# Designing a nanobody against a Sphaerotilus nucleotidyltransferase domain

A leucine in a loop, flanked by an isoleucine and a phenylalanine, marked the binding site on our target, a nucleotidyltransferase domain-containing protein from Sphaerotilus sp.

Target sequence: MTFGIAQRHLDALRQVFARHATVDQVLVFGSRARGTARPGSDIDLAVMAPRMDDAEFTTLWNEIDALPILFKIDLLHWDRITNPALKQNAAREGRPLSLPATAKHTTASPT

Starting nanobody: EVQLVESGGGLVQTGGSLRLSCTASGSISSFEAIGWYRQVPGTQYELVAGIKSNGQTFYEDSVKGRFTISRDNAKNTLYLQMNSLKPEDTGMYYCAGRLESKRGLSWGQGTQVTVSS

Computed backbone of the complex, before any changes:
Amino acid sequence: MTFGIAQRHLDALRQVFARHATVDQVLVFGSRARGTARPGSDIDLAVMAPRMDDAEFTTLWNEIDALPILFKIDLLHWDRITNPALKQNAAREGRPLSLPATAKHTTASPT
Amino acid sequence: EVQLVESGGGLVQTGGSLRLSCTASGSISSFEAIGWYRQVPGTQYELVAGIKSNGQTFYEDSVKGRFTISRDNAKNTLYLQMNSLKPEDTGMYYCAGRLESKRGLSWGQGTQVTVSS
């Protein structure tokens, strides 16, 4: 169980991200990256996507929010973070969430 | 602080039914999502069922068609109707919810469900 997250939930997150070729990397931060997460802790994600516009990020956010998960998933657009302390914390704590290499092909989504 | 209190657990035979209740000390409508987890002995906590503030419900695959989640906002109560119970459903059942104003889930104390063969 990576980051204290069930594999089923990790796979669902990865599949959503795989639909967005503009995503370069996703970092897990907060308690799940520090190894202090409890059952039901929030999932804090920073999305590194310099070419993603606001409309696509809203679409991504809505897709994540629609997942059948009780956990709160806080999704941040790394390249749009204006809060310096938040950006510093995410950078310090961030650990990569591995993504399928095929995120850039519409027909190559991992399933 | 909103407290969650479960009730309705017990011992039941295979094929039987139970209805779990979860009563909130504050407004249950304040939860963005609320649902049921279980811990089956020897396993991790498993999401059983949930309901979001927009009414969307979701279920773990092994309980679909057998369990029904619902809520009554006027009574501040979340329900889990469990039908066609199997020994594999045995475990401690927890009500858990996500409040907009709080990080993490708020958890109840749990109620034991035991399904005998």

All structures and outcomes here were computed from a model, and none was verified by measurement. Numbering runs sequentially along each chain, without an antibody scheme.

That leucine, target Leu70, initially touched the binder's Tyr37, Leu47, Phe58 and Leu105. Binder Lys52 and Arg98 hydrogen-bonded to the target's backbone, while binder Arg103 formed salt bridges with target Asp42, Asp44 and Asp74. Each step edited the baseline, meaning the best design so far, within its binding loops, CDR1, CDR2 and CDR3.

Step 1. The predicted effect of I34E/T57I on affinity was beneficial, and the variant became the baseline. In CDR1, Glu34 grazed target Leu70 just as isoleucine had, while CDR2 position 57 made no lasting contact either way. The gain may have been indirect: in the binder's framework, Tyr37 acquired a hydrogen bond to target His9, and Tyr45 settled against target Ala6 and Phe71.

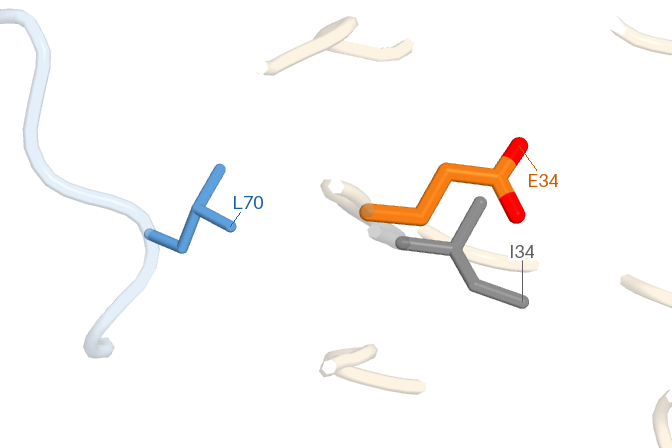
I34E beside target Leu70, with the old side chain gray, the new one orange and the target blue. The close-ups each come from a single predicted structure, whose polar contacts are dashed; a bond that most other predictions lack is treated as absent in the text.

Step 2. Consider Q56N/L105G, which was predicted to worsen binding greatly. Binder Gln56 had only brushed target Asp65 and Ala66, but Leu105 in CDR3 had nestled against target Gly40, Leu70 and Phe71. The variant could not be placed reliably, perhaps because glycine removed that hydrophobic packing and loosened the loop.

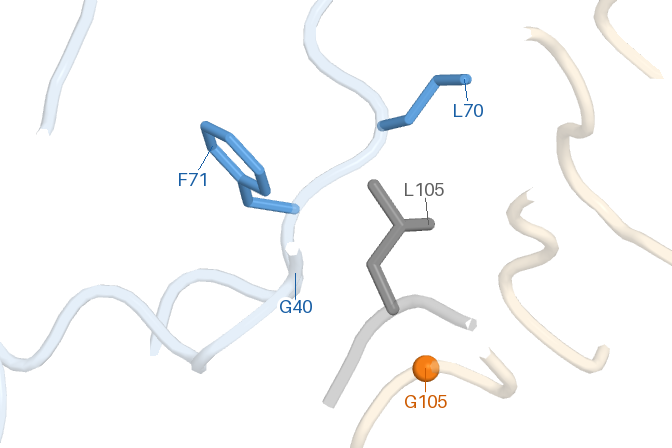
L105G with target Gly40, Leu70 and Phe71.

Step 3. The binder was changed by E34I/Q56N, and what followed for modelled binding was impairment. Ile34 still grazed target Leu70, but the shorter Asn56 lost touch with target Asp65 and Ala66. Framework hydrogen bonds to target His9 and Gln7 also disappeared. The complex survived with Asn56, suggesting that L105G did most of the damage in step 2.

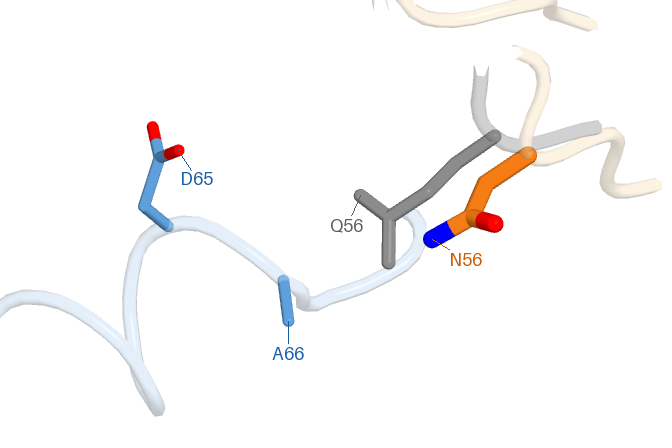
Q56N with target Asp65 and Ala66.

Step 4. What G35F/R98Q/L105V did to predicted binding was reduce it sharply, leaving no trustworthy complex. Binder Arg98 had bonded to the backbone of target Leu70 and lain against target Phe71 and Lys72. Glutamine and valine may have been too short for that patch, or phenylalanine too bulky where binder Gly35 had skimmed it.

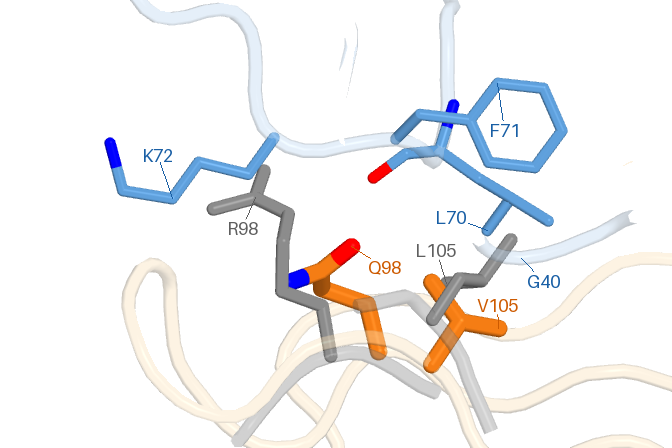
R98Q/L105V with target Gly40, Leu70, Phe71 and Lys72.

Step 5. The K52M/R98E variant was expected to bind far less tightly than the baseline, and its placement was uncertain. Lys52 in CDR2 had hydrogen-bonded to the backbone of target Asp65 and Leu67, as binder Arg98 had to target Leu70. Backbone carbonyls need donors, which neither new side chain supplies, a plausible reason for the loss.

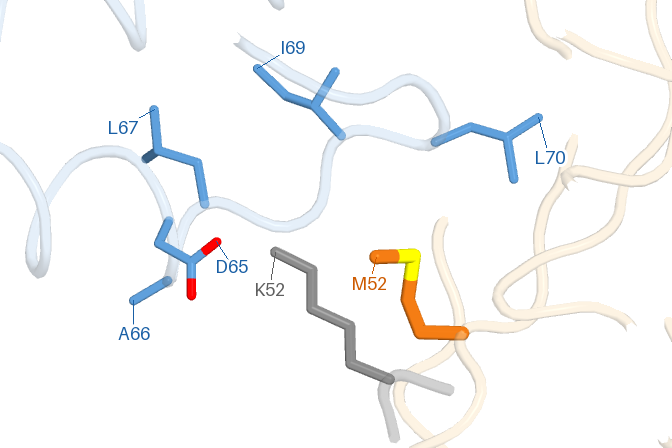
K52M with target Asp65, Ala66, Leu67, Ile69 and Leu70.

Step 6. On this prediction, A33D/G35S/K52L would make binding much weaker. Binder Ala33 had rested on target Leu70, with binder Gly35 close by. No dependable structure emerged, but aspartate would put a charge beside that greasy side chain, and Leu52 could not reproduce lysine's hydrogen bonds.

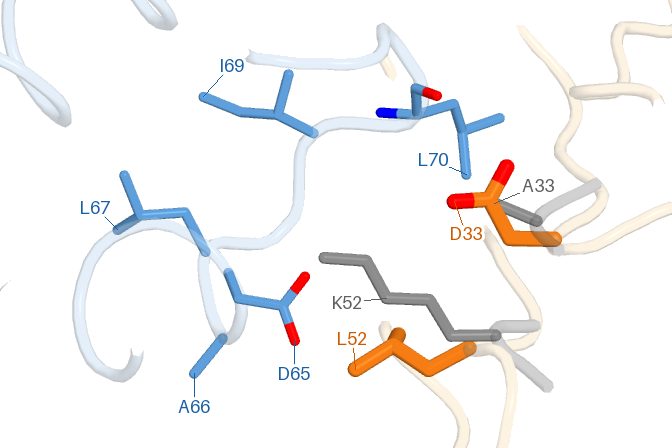
K52L/A33D laid onto the earlier design's pose, with target Asp65, Leu67 and Leu70.

Step 7. The computed effect of G35E/L105F on affinity was strongly detrimental, and the model found no convincing fit. Both replacements added bulk near target Leu70, where binder Gly35 and Leu105 had sat. Crowding or a buried glutamate could have been responsible.

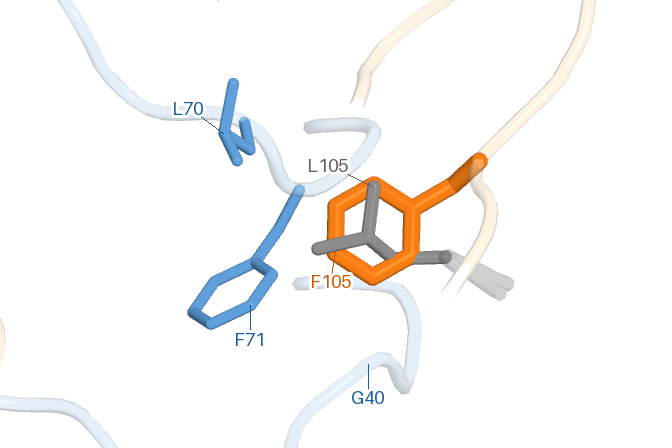
L105F with target Gly40, Leu70 and Phe71.

Step 8. Next came F58L/R98I, which worsened predicted binding severely and left the complex unresolved. Binder Phe58 had leaned on target Pro68, and leucine offered a smaller surface. Isoleucine, meanwhile, could not donate binder Arg98's hydrogen bond to target Leu70. Either loss might have mattered.

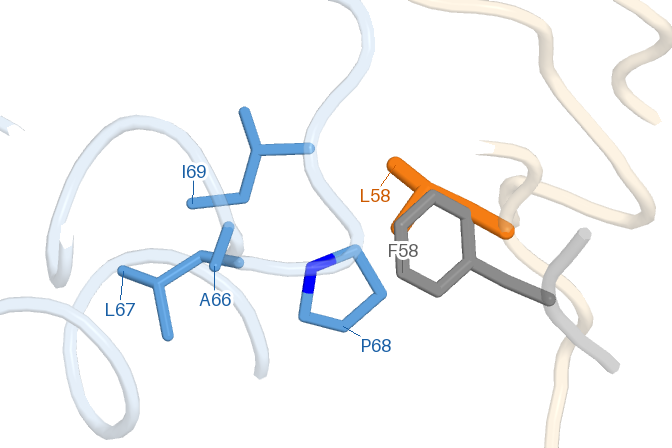
F58L with target Ala66, Leu67, Pro68 and Ile69.

Step 9. The binder received R103K/L105M, and a large impairment in modelled binding followed. Where binder Arg103 had bridged target Asp42, Asp44 and Asp74, lysine reached only Asp74, probably because its amine spans less than arginine's broad guanidinium group. Binder Met105 kept leucine's packing partners but lost the backbone hydrogen bond with target Gly40.

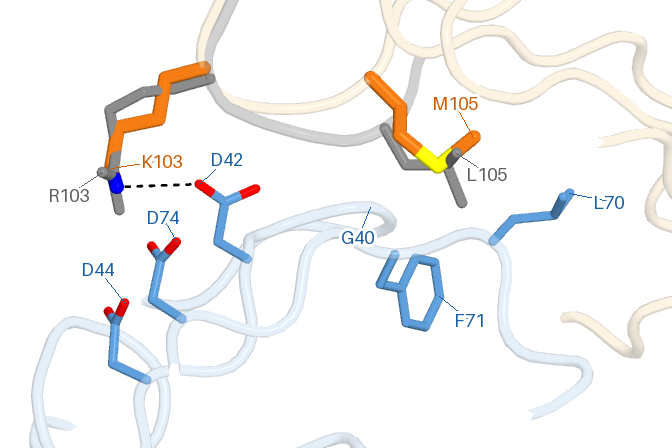
L105M/R103K with target Gly40, Asp42, Asp44, Leu70, Phe71 and Asp74.

Step 10. Relative to the baseline, R103D/L105I reduced predicted binding. Binder Asp103 gave up the salt bridges and put a negative charge near target Asp42, while binder Ile105 preserved both the packing and the bond to target Gly40. That bond may have softened the blow, though the contacts do not fully explain why this charge reversal fared less badly than step 9.

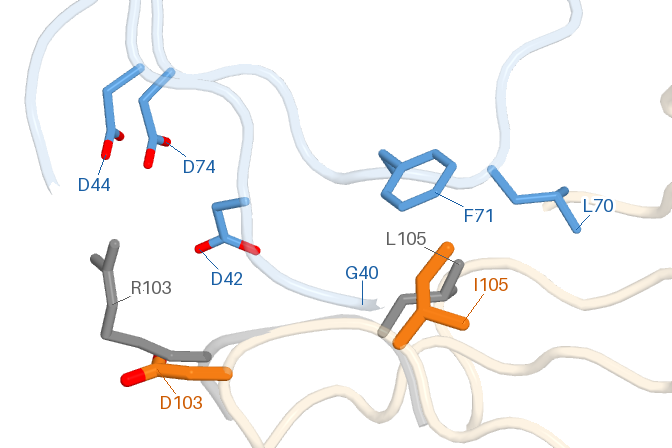
L105I/R103D with target Gly40, Asp42, Asp44, Leu70, Phe71 and Asp74.

Step 11. The G35S/K52G variant was modelled as binding far less tightly, with no settled position on the target. Glycine removed the binder side chain that had reached the backbone of target Asp65 and Leu67. That seems a likely cause, although serine also added a polar group near target Leu70.

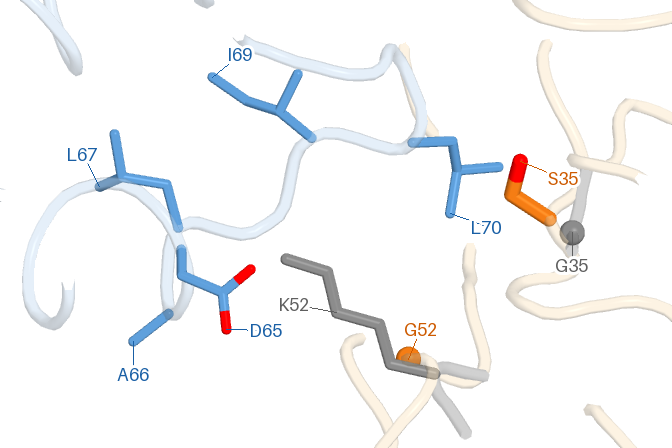
K52G/G35S laid onto the earlier design's pose, with target Asp65, Leu67 and Leu70.

Step 12. According to the model, G35W/L105V would make binding much weaker. With no credible complex to inspect, the reason can only be inferred. Tryptophan may not have fitted where binder Gly35 skimmed target Leu70, and valine would have less reach than leucine toward target Gly40 and Phe71.

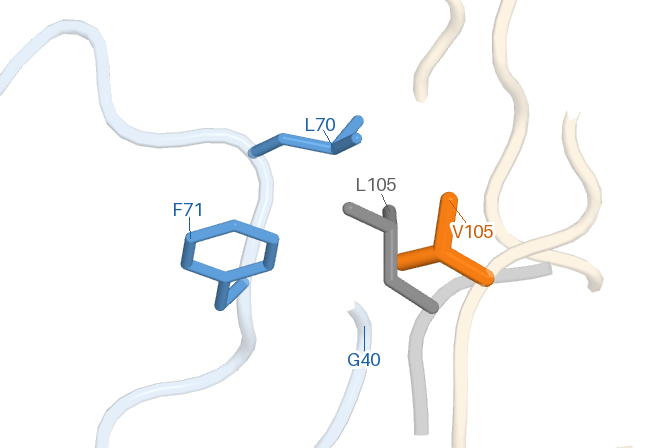
L105V with target Gly40, Leu70 and Phe71.

Step 13. For E34V/Q56V, the expected effect on affinity was highly detrimental. Binder Val34 still grazed target Leu70, while Val56 lost glutamine's light contact with target Asp65 and Ala66. As in step 3, framework hydrogen bonds to target His9 and Gln7 vanished. Both steps altered positions 34 and 56 together, so their effects could not be separated.

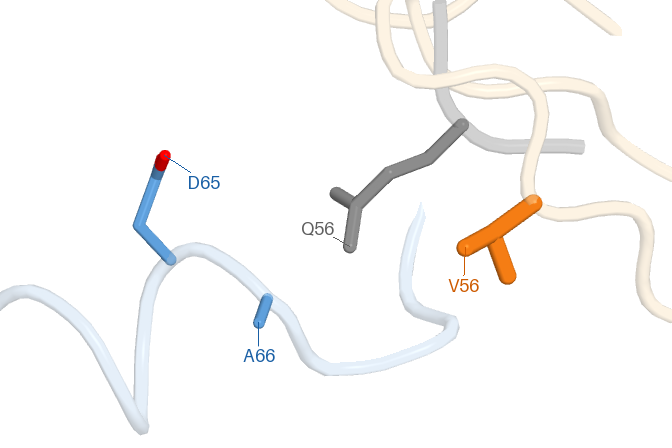
Q56V with target Asp65 and Ala66.

Step 14. Consider E34S/G104Q, which improved predicted binding and was carried forward. Binder Ser34 kept the faint contact with target Leu70. In CDR3, Gln104 rested against target Ser41, replacing glycine's backbone hydrogen bond to target Asp42. Binder Trp107 let go of target Pro39, and binder Arg98 came near the like charge of target Lys72, so the contacts do not readily explain the gain.

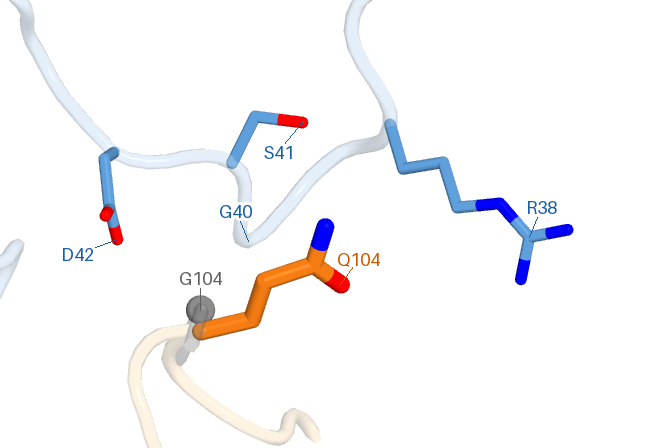
G104Q with target Arg38, Gly40, Ser41 and Asp42.

Step 15. The binder was changed by S34Y/K52H/L105G, and the computed result was severe impairment, without a reliable binding arrangement. Histidine probably lacked lysine's reach toward target Asp65 and Leu67. Around target Leu70, glycine stripped away leucine's packing while tyrosine added bulk.

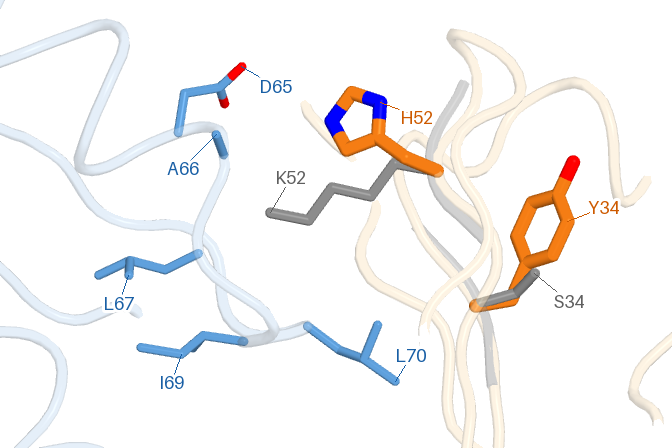
K52H/S34Y laid onto the earlier design's pose, with target Asp65, Leu67 and Leu70.

Step 16. What F58N/E100L/Q104G did to predicted binding was improve it, giving a new baseline. Binder Asn58 kept phenylalanine's contact with target Pro68 but not Leu70, so an aromatic ring appeared dispensable there. The restored Gly104 regained its backbone bond to target Asp42, and binder Gln56 now pressed against target Ala66. Binder position 100 made no stable contact before or after, though removing its negative charge might have suited this acidic site. No single replacement could be credited.

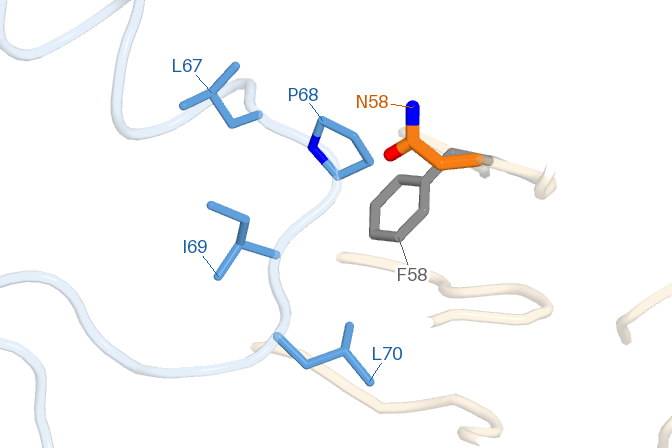
F58N with target Leu67, Pro68, Ile69 and Leu70.

Step 17. The G50R/R103L variant was predicted to bind far less tightly and could not be positioned with confidence. Leucine could not replace binder Arg103's salt bridges to the target's aspartates. In CDR2, arginine also introduced a long, charged side chain where Gly50 had just brushed target Leu70, possibly crowding it.

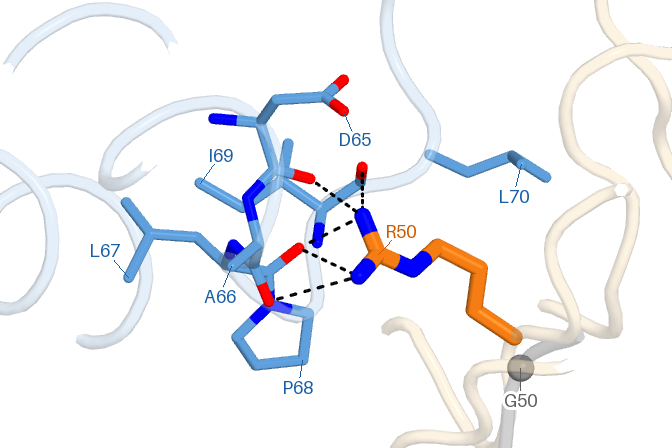
G50R with the target stretch from Asp65 to Leu70.

Step 18. On this prediction, G50L/R98S/L100R would make binding much weaker. Binder Leu50 reached target Pro68 and Ile69, and the backbone of binder Arg100 bonded to target Lys72. However, binder Ser98 lost arginine's hold on target Leu70 and Phe71, while binder Ala33 and Tyr37 also lost interactions with that leucine. The new contacts apparently could not repay a looser grip at the center.

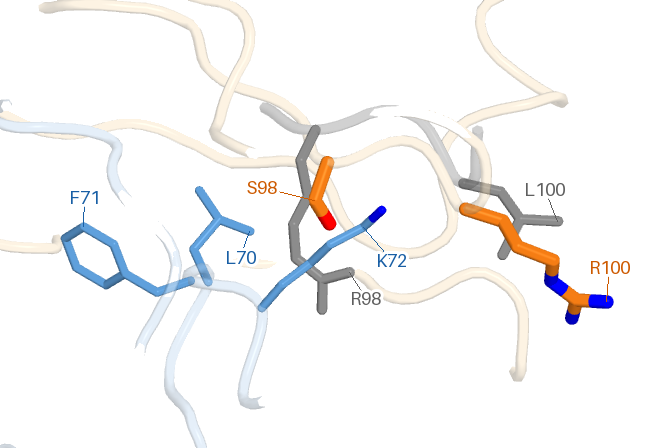
R98S/L100R with target Leu70, Phe71 and Lys72.

Step 19. The modelled effect of L100H/G104Q/L105F on affinity was strongly detrimental, with no well-defined complex. Binder Leu100 had made no lasting contact, and glutamine had been tolerated at 104 in step 14 despite losing the bond to target Asp42. Suspicion therefore fell on Phe105 crowding target Gly40, Leu70 and Phe71, though it was never tested alone.

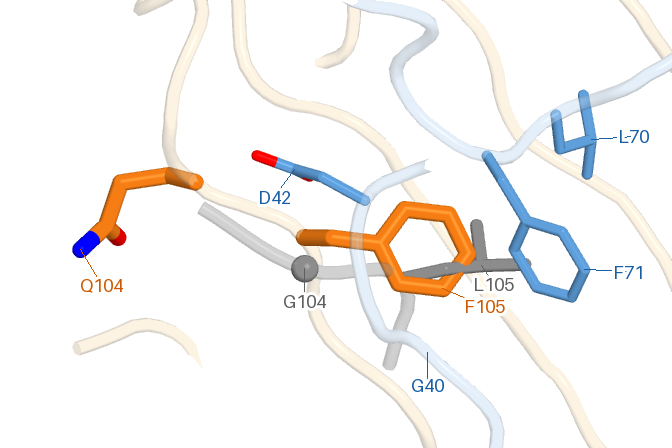
L105F/G104Q with target Gly40, Asp42, Leu70 and Phe71.

The best design came from step 16. It carried I34S/T57I/F58N/E100L relative to the start, had a confidently modelled interface, and was predicted to bind far better than the starting nanobody.

Final sequence: EVQLVESGGGLVQTGGSLRLSCTASGSISSFEASGWYRQVPGTQYELVAGIKSNGQINYEDSVKGRFTISRDNAKNTLYLQMNSLKPEDTGMYYCAGRLLSKRGLSWGQGTQVTVSS

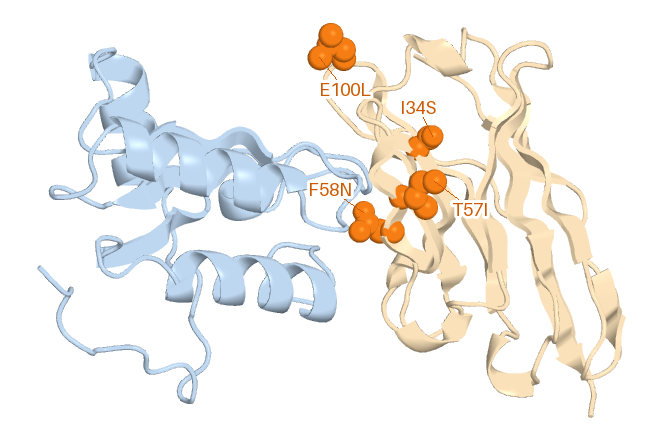
The final complex, with the target pale blue, the binder pale orange and side chains that differ from the start as orange spheres.

The predictions favored a binder that enclosed target Leu70 and Phe71 while hydrogen-bonding to the nearby backbone. That meant an aliphatic side chain at binder position 105, preferably leucine, and long donors at Lys52 and Arg98. Binder Arg103 suited the target's cluster of Asp42, Asp44 and Asp74. The framework contributed too: Tyr37, Tyr45, Leu47 and Trp107 covered the hydrophobic patch, while Glu46 and Glu60 formed salt bridges with target Arg8.

Around that core, the favored designs kept the binder's small Ala33, Gly35 and Gly50, retained Gln56, and had serine or glutamate at 34. Binder positions 57, 58, 100 and 104 had room for change. Because replacements always came in groups, these preferences remain inferences. The predictions argued against bulk or charge at the small positions, against glycine or a ring at 105, and against giving up the long, basic side chains at 52, 98 and 103.